W74, a tryptophan on a strand of the target, offers a broad aromatic face to anything that binds beside it. The target is a DUF3168 domain-containing protein from Bacillaceae, and its partner here is a 75-residue minibinder. No binder was made or tested: all structures and binding effects are predictions.

Target sequence: MSLSVKTVYDLLMNDQELGNLMNKDMIFSINVPEDFQKVENAPIICITQISDFQSRFVSNKAFSSEISVQITVWAADLAKIDQFKTRLDTLMGENNWSQYTGMLDRDPTIDLFMLARRYRTTEILNDLSLLKHE

Starting binder: QSNPTPFAQFMLRAMDLLNGLAEARDAGIRSPEAKEAAREALRMYRDHPEKRERIRRQMDVEGVTLDDLLAFANQ

Backbone model:
Amino acid sequence: MSLSVKTVYDLLMNDQELGNLMNKDMIFSINVPEDFQKVENAPIICITQISDFQSRFVSNKAFSSEISVQITVWAADLAKIDQFKTRLDTLMGENNWSQYTGMLDRDPTIDLFMLARRYRTTEILNDLSLLKHE
Amino acid sequence: QSNPTPFAQFMLRAMDLLNGLAEARDAGIRSPEAKEAAREALRMYRDHPEKRERIRRQMDVEGVTLDDLLAFANQ
Repeated sequence: MSLSVKTVYDLLMNDQELGNLMNKDMIFSINVPEDFQKVENAPIICITQISDFQSRFVSNKAFSSEISVQITVWAADLAKIDQFKTRLDTLMGENNWSQYTGMLDRDPTIDLFMLARRYRTTEILNDLSLLKHE
Repeated sequence: QSNPTPFAQFMLRAMDLLNGLAEARDAGIRSPEAKEAAREALRMYRDHPEKRERIRRQMDVEGVTLDDLLAFANQ
């Protein structure tokens, strides 16, 4: 498990509002075990690292260490999906992870809605190493 | 990409390709990787008519046009 995935996993596990929305045993890193890919286990969250060299080339202004993760949520209805979208964007934004793309669709194979949100963190311009004085 | 259903893997791959291409376009990047990504996105669109509207919707989200895909694929 990468450091970024572990960091985000810990953020979600420590968040009380997510605990009100789901069983936190259904938060997974990297992949969802096959035995848990069922409607009765929803809501389900999976956290994955995004290795995106194109993102580095496009947004790389100073060869900064930009890191991206994806949080995917499967849930039974759109009201639940909206609650997750709102809470995840707020939680991640408060921790310097900026949402930059996503997708919402209905997965016909498992009969759940699938929300994918991608977040990236960049070296902050107020990082002391980036300031002119030392 | 491995998770959790074939449908999810397909659509998440489409999102990944389209987002990367939008960023490559905006940066003026013309690479073999962008060419192949565009060709893959076009194949996904062509070969899966039942998902075509979903792919178009994701193109709108990413701000990627058919012209963008063709420009990369034919570079």

What happens when two acids in the binder's first helix become amides, D16→N and E23→Q? Predicted affinity is far lower. D16 forms a salt bridge with the target's R118, and E23 with its R120. N16 still hydrogen-bonds to R118 and also to the target's Q54, but Q23 only grazes the surface. Neutral groups probably replace these charge pairs poorly, though the cost cannot be divided between them.

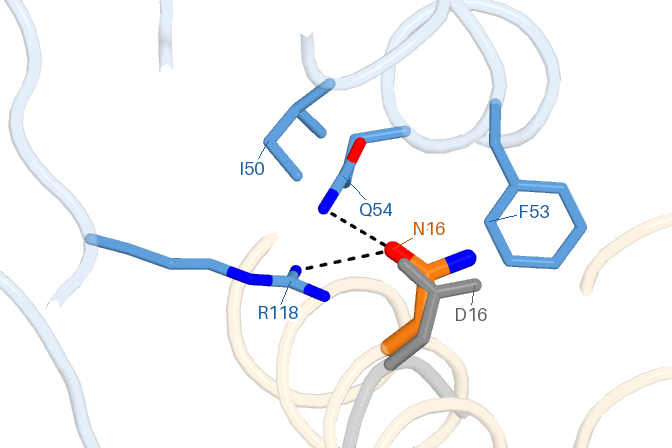
D16→N near the target's Q54 and R118, with the old side chain gray, the new one orange and target residues blue. Dashes in these pictures mark polar contacts in a single prediction; the text follows the consensus of the predictions, so the two can differ.

What about P4→L in the binder's opening loop, with M11→E in the first helix? This design ranks far lower. L4 keeps proline's contact with the target's W74 but loses Q37. E11 still lies against the target's M103, now bringing a negative charge close to D105. Repulsion is a plausible cause, although neither substitution is seen alone.

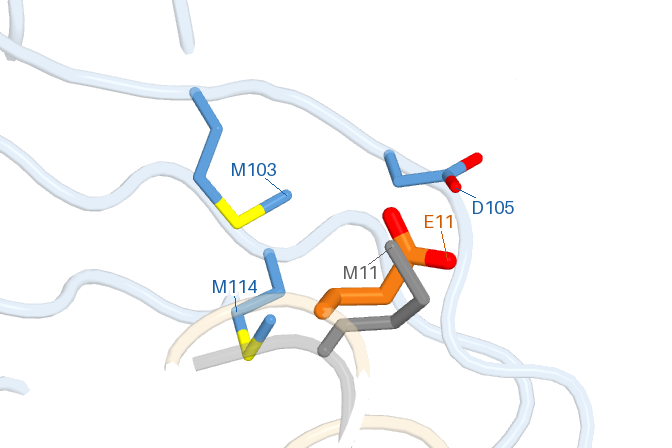
M11→E beside the target's M103, D105 and M114.

How does F7→V, in the first helix, fare? It is predicted to be harmful. The phenylalanine ring lies along the target's D105 through P108, where a strand turns into a loop. Valine makes no lasting contact, apparently because it is too short to reach.

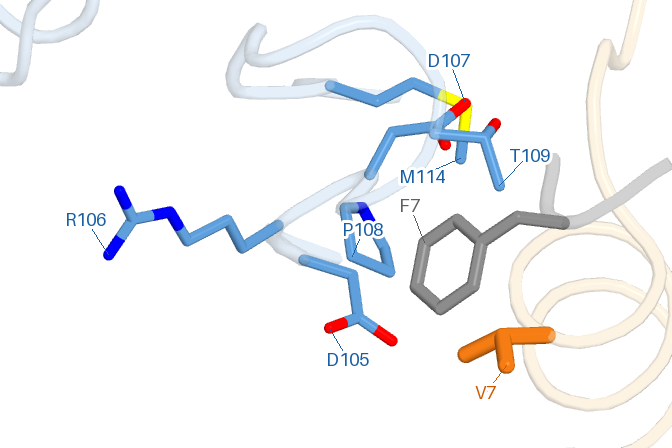
F7→V by the target's stretch from D105 to T109.

What does M15→K do in the same helix? We expect a weaker binder. Methionine rests against the target's G102, M103 and R118. Lysine gains hydrogen bonds to T101 and the G102 backbone but leaves R118, and the binder's D16 and N19 lose packing. A positive charge may sit badly so near an arginine.

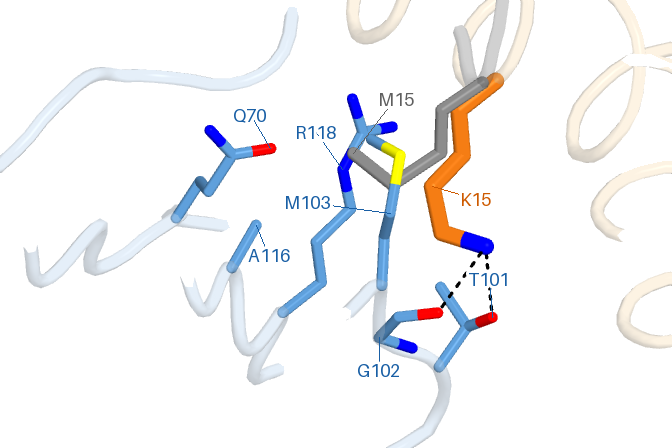
M15→K among the target's T101, G102, M103 and R118.

And E23→Y? The design is inferior by the score. Glutamate sits near the like charge of the target's D52 but pairs with R120. Tyrosine gives up both and leans on the target's Q54. The salt bridge seems worth more than the relief from repulsion.

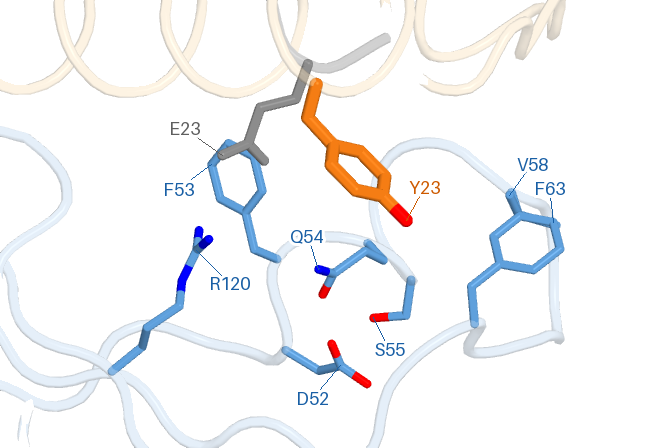
E23→Y near the target's D52, Q54 and R120.

What follows from T5→H in the opening loop and R54→H in the third helix? Predicted affinity is lower. T5 hydrogen-bonds to the target's D107 and touches T109 and I110, whereas H5 turns toward Q37 and W74. H54 keeps a hydrogen bond to the target's D105 but not arginine's salt bridge. Either loss could be responsible.

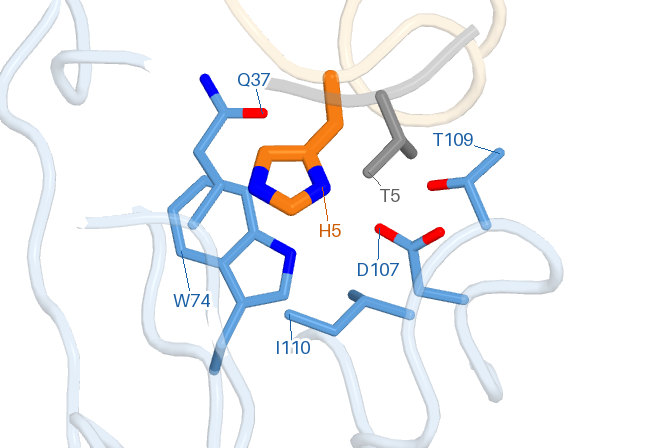
T5→H with the target's Q37, W74, D107, T109 and I110.

How do A8→M and M15→F work together in the first helix? The design ranks higher and becomes the current lead. A8 touches only the target's M114, while M8 also reaches W74, D107 and L112. F15 keeps methionine's partners and adds T101 and A116, and the binder's N19 gains a hydrogen bond to R118. Fuller coverage of the strands probably helps, but this pair cannot tell us which substitution matters.

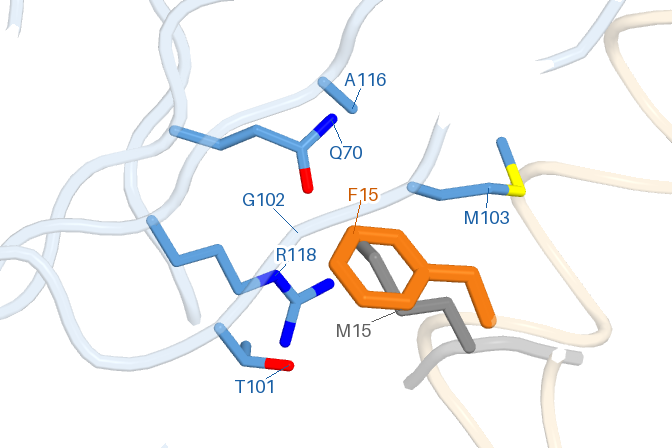
M15→F against the target's T101, G102, M103, A116 and R118.

On this background, what does E23→F do? It is predicted to be harmful. Like tyrosine, phenylalanine settles against the target's Q54 and forfeits the salt bridge to R120. Since both rings fare poorly, tyrosine's hydroxyl is unlikely to have been the problem.

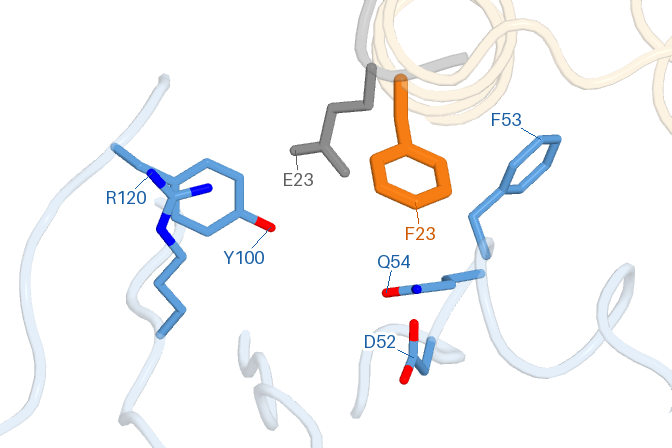
E23→F near the target's D52, Q54 and R120.

What about P4→F by itself? This design is expected to be a stronger binder, and it takes over as the current lead. Proline here touches just the target's W74. Phenylalanine contacts Q37, I44, W74 and L112, and its backbone hydrogen-bonds to Q37. A large ring appears to fill a mostly hydrophobic corner that proline leaves open.

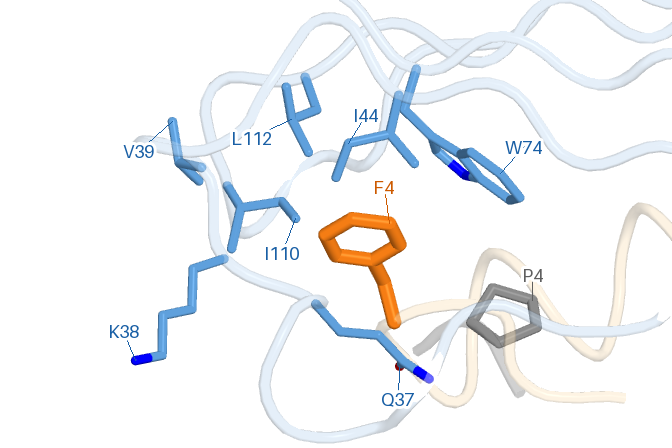
P4→F among the target's Q37, I44, W74 and L112.

Where do M8→E and, in the third helix, Q58→R take us? The design is far inferior by the score, and its placement on the target is too uncertain to read new contacts. M8 lay among the target's W74, D107, I110 and M114, surroundings that probably disfavor an acid. Q58 hydrogen-bonded to the target's G102 backbone and touched M103. Either substitution could be disruptive.

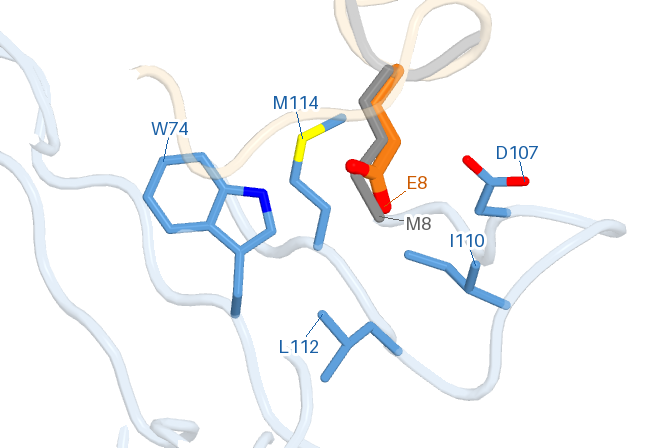
M8→E laid onto the earlier design's pose, near the target's W74, D107, I110 and M114.

What if S2→R, in the opening loop, accompanies F15→M? Predicted affinity is lower. Serine only skims the target, and R2 adds a backbone hydrogen bond to the target's Q37. M15 loses the ring's contacts with T101 and A116, and the binder's N19 no longer bonds to R118. This fits a preference for phenylalanine at 15, although R2 may contribute.

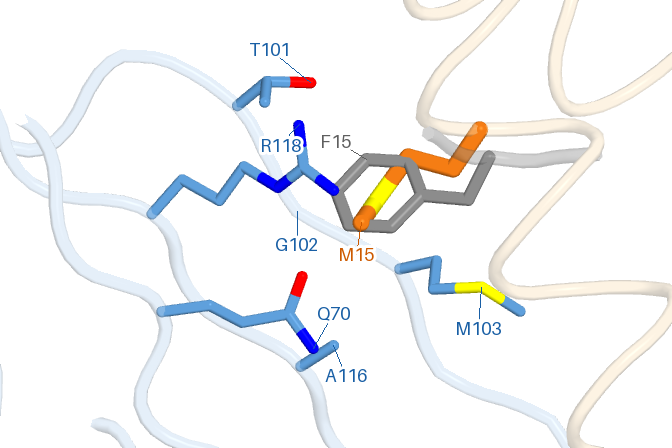
F15→M beside the target's T101, M103, A116 and R118.

How does the binder respond to N3→D in that loop, with M8→A? It ranks higher, and both substitutions enter the current lead. N3 rests on the target's W74, which D3 only brushes. A8 retains M114 alone, giving up W74, D107 and I110, and the binder's F4 loses its hydrogen bond to Q37. The contacts do not explain the gain, but they show that this design manages without a long side chain at 8.

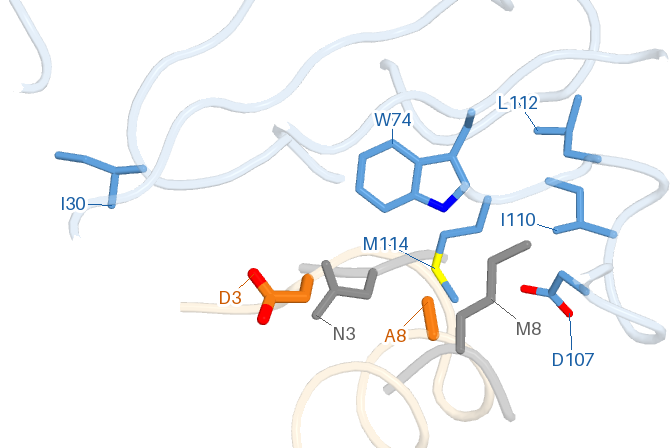
M8→A and N3→D near the target's I30, W74 and M114.

Does E33→Q, in the second helix, matter? It is predicted to be harmless, with no clear gain, so E33 stays. Glutamate lies against the target's R56 without a salt bridge, and glutamine shifts to F57. The charge seems to contribute little here.

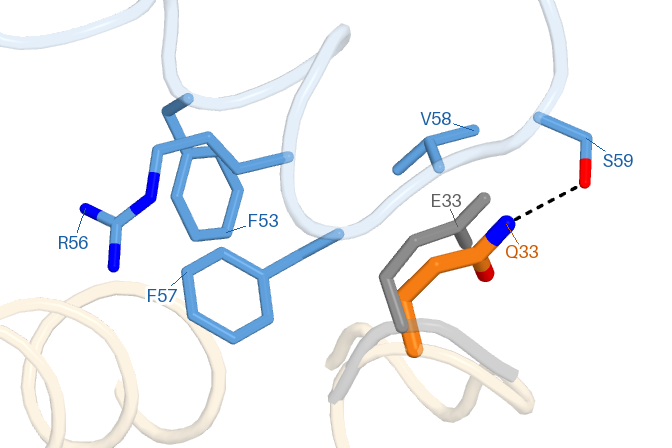
E33→Q beside the target's R56 and F57.

What comes of L21→F in the first helix and E62→D in the third? We expect a much weaker binder. Both L21 and F21 merely graze the target's F53, and D62 keeps glutamate's hydrogen bond to the target's T101. The contacts leave this drop unexplained. Strain within the binder is possible, since phenylalanine is bulkier and aspartate suits helices less well.

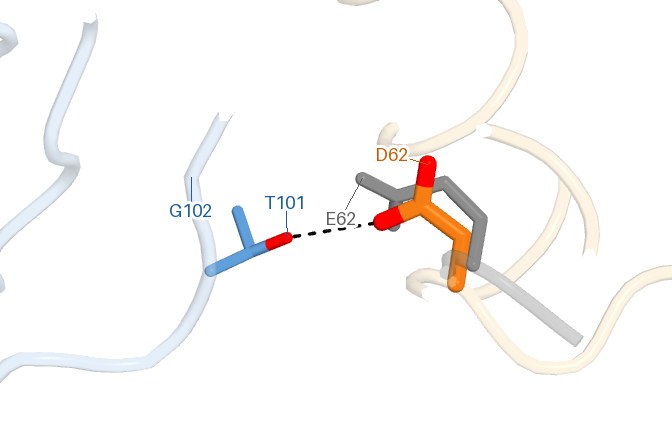
E62→D next to the target's T101 and G102.

How does E23→F fare in the current lead, which now carries D3, F4 and A8? It ranks lower again. The ring touches the target's V58 as well as Q54, but the salt bridge to R120 is gone. Extra packing apparently does not repay that loss.

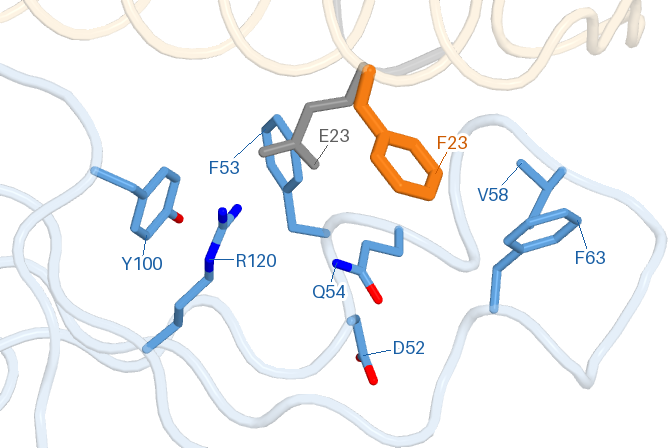
E23→F with the target's Q54, V58 and R120.

What does the hydroxyl of F7→Y bring? Predicted affinity is about the same, and F7 is retained. Tyrosine preserves the contacts with the target's D105, D107 and P108 and adds a hydrogen bond to D105. That bond may do little more than replace those the two groups would make with water.

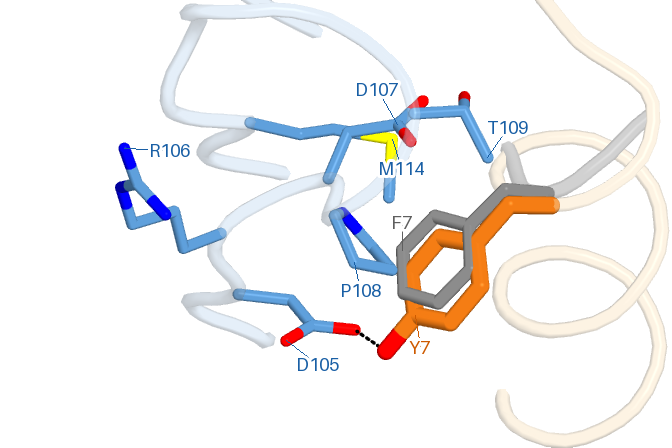
F7→Y along the target's D105, D107 and P108.

And F7→W together with Q58→Y? The design ranks about level, so neither is kept. W7 extends to the target's R106, T109 and M114. Y58 trades a hydrogen bond to the target's G102 backbone for one to D105. Meanwhile the binder's M11 and L12 lose contact with M103, and F15 with A116, so gains and losses may cancel.

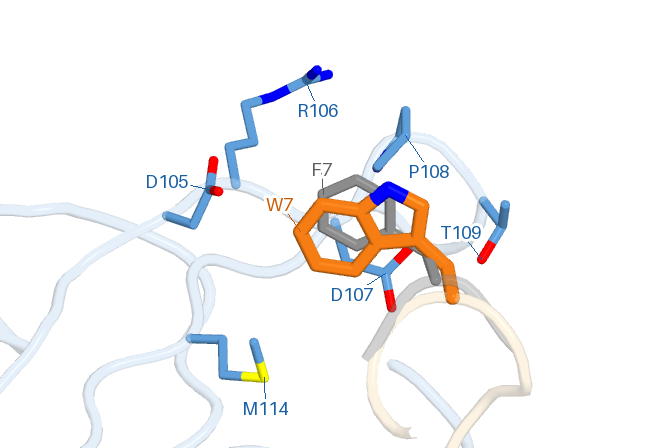
F7→W near the target's D105 through T109 and M114.

What does A37→M do in the binder's second helix? The score is essentially unchanged, and alanine stays. A37 hardly reaches the target's F53, while methionine lies against R56 and F57. Added contact with this helical part of the target seems to be worth little.

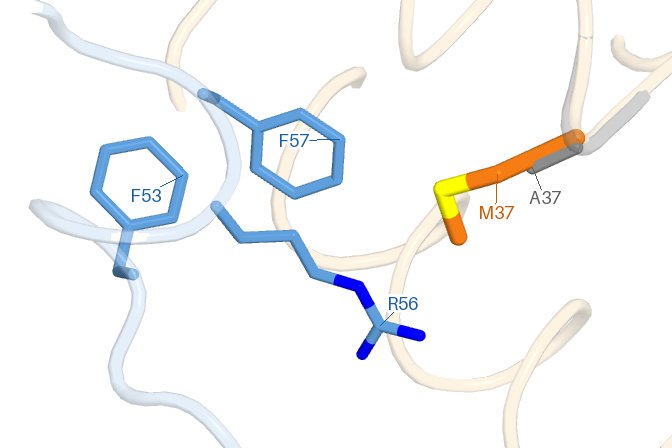
A37→M near the target's F53, R56 and F57.

The best design overall is the current lead, which differs from the start by N3→D, P4→F and M15→F. It ranks far higher than the starting binder, and its interface is predicted with confidence.

Final binder: QSDFTPFAQFMLRAFDLLNGLAEARDAGIRSPEAKEAAREALRMYRDHPEKRERIRRQMDVEGVTLDDLLAFANQ

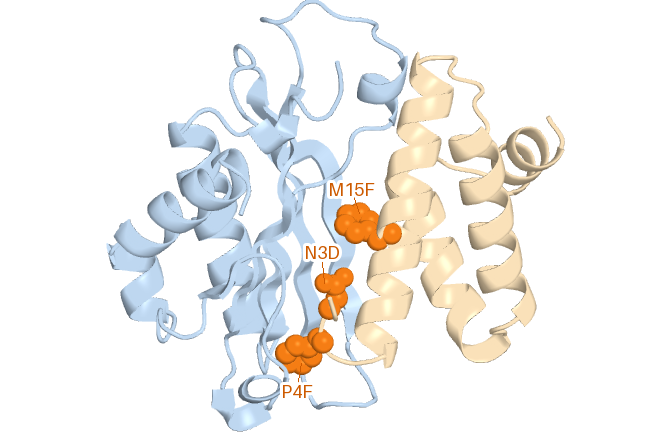
The whole final complex, with the target pale blue, the binder pale orange and side chains that differ from the start as orange spheres.

What, then, does this target want? The predictions favor aromatic rings at three binder positions: 4, beside the target's I44, W74 and L112; 7, along D105 to P108; and 15, over T101 to M103, A116 and R118. The evidence for 4 and 7 comes from single substitutions, and that for 15 from pairs. Between the rings, the binder's A8, M11 and L12 cover the target's M103 and M114, and alanine is enough at 8.

Around this core, the predictions favor keeping complementary charges, most clearly the binder's E23 with the target's R120, and probably D16 with R118 and R54 with D105. The binder's T5, N19, Q58 and E62 supply hydrogen bonds, while the substitutions at 33 and 37 make little difference. The changes to avoid are valine at 7, lysine at 15 and a ring at 23. Acids at 8 or 11 and the pairing of F21 with D62 also look unfavorable, though none of these is judged alone.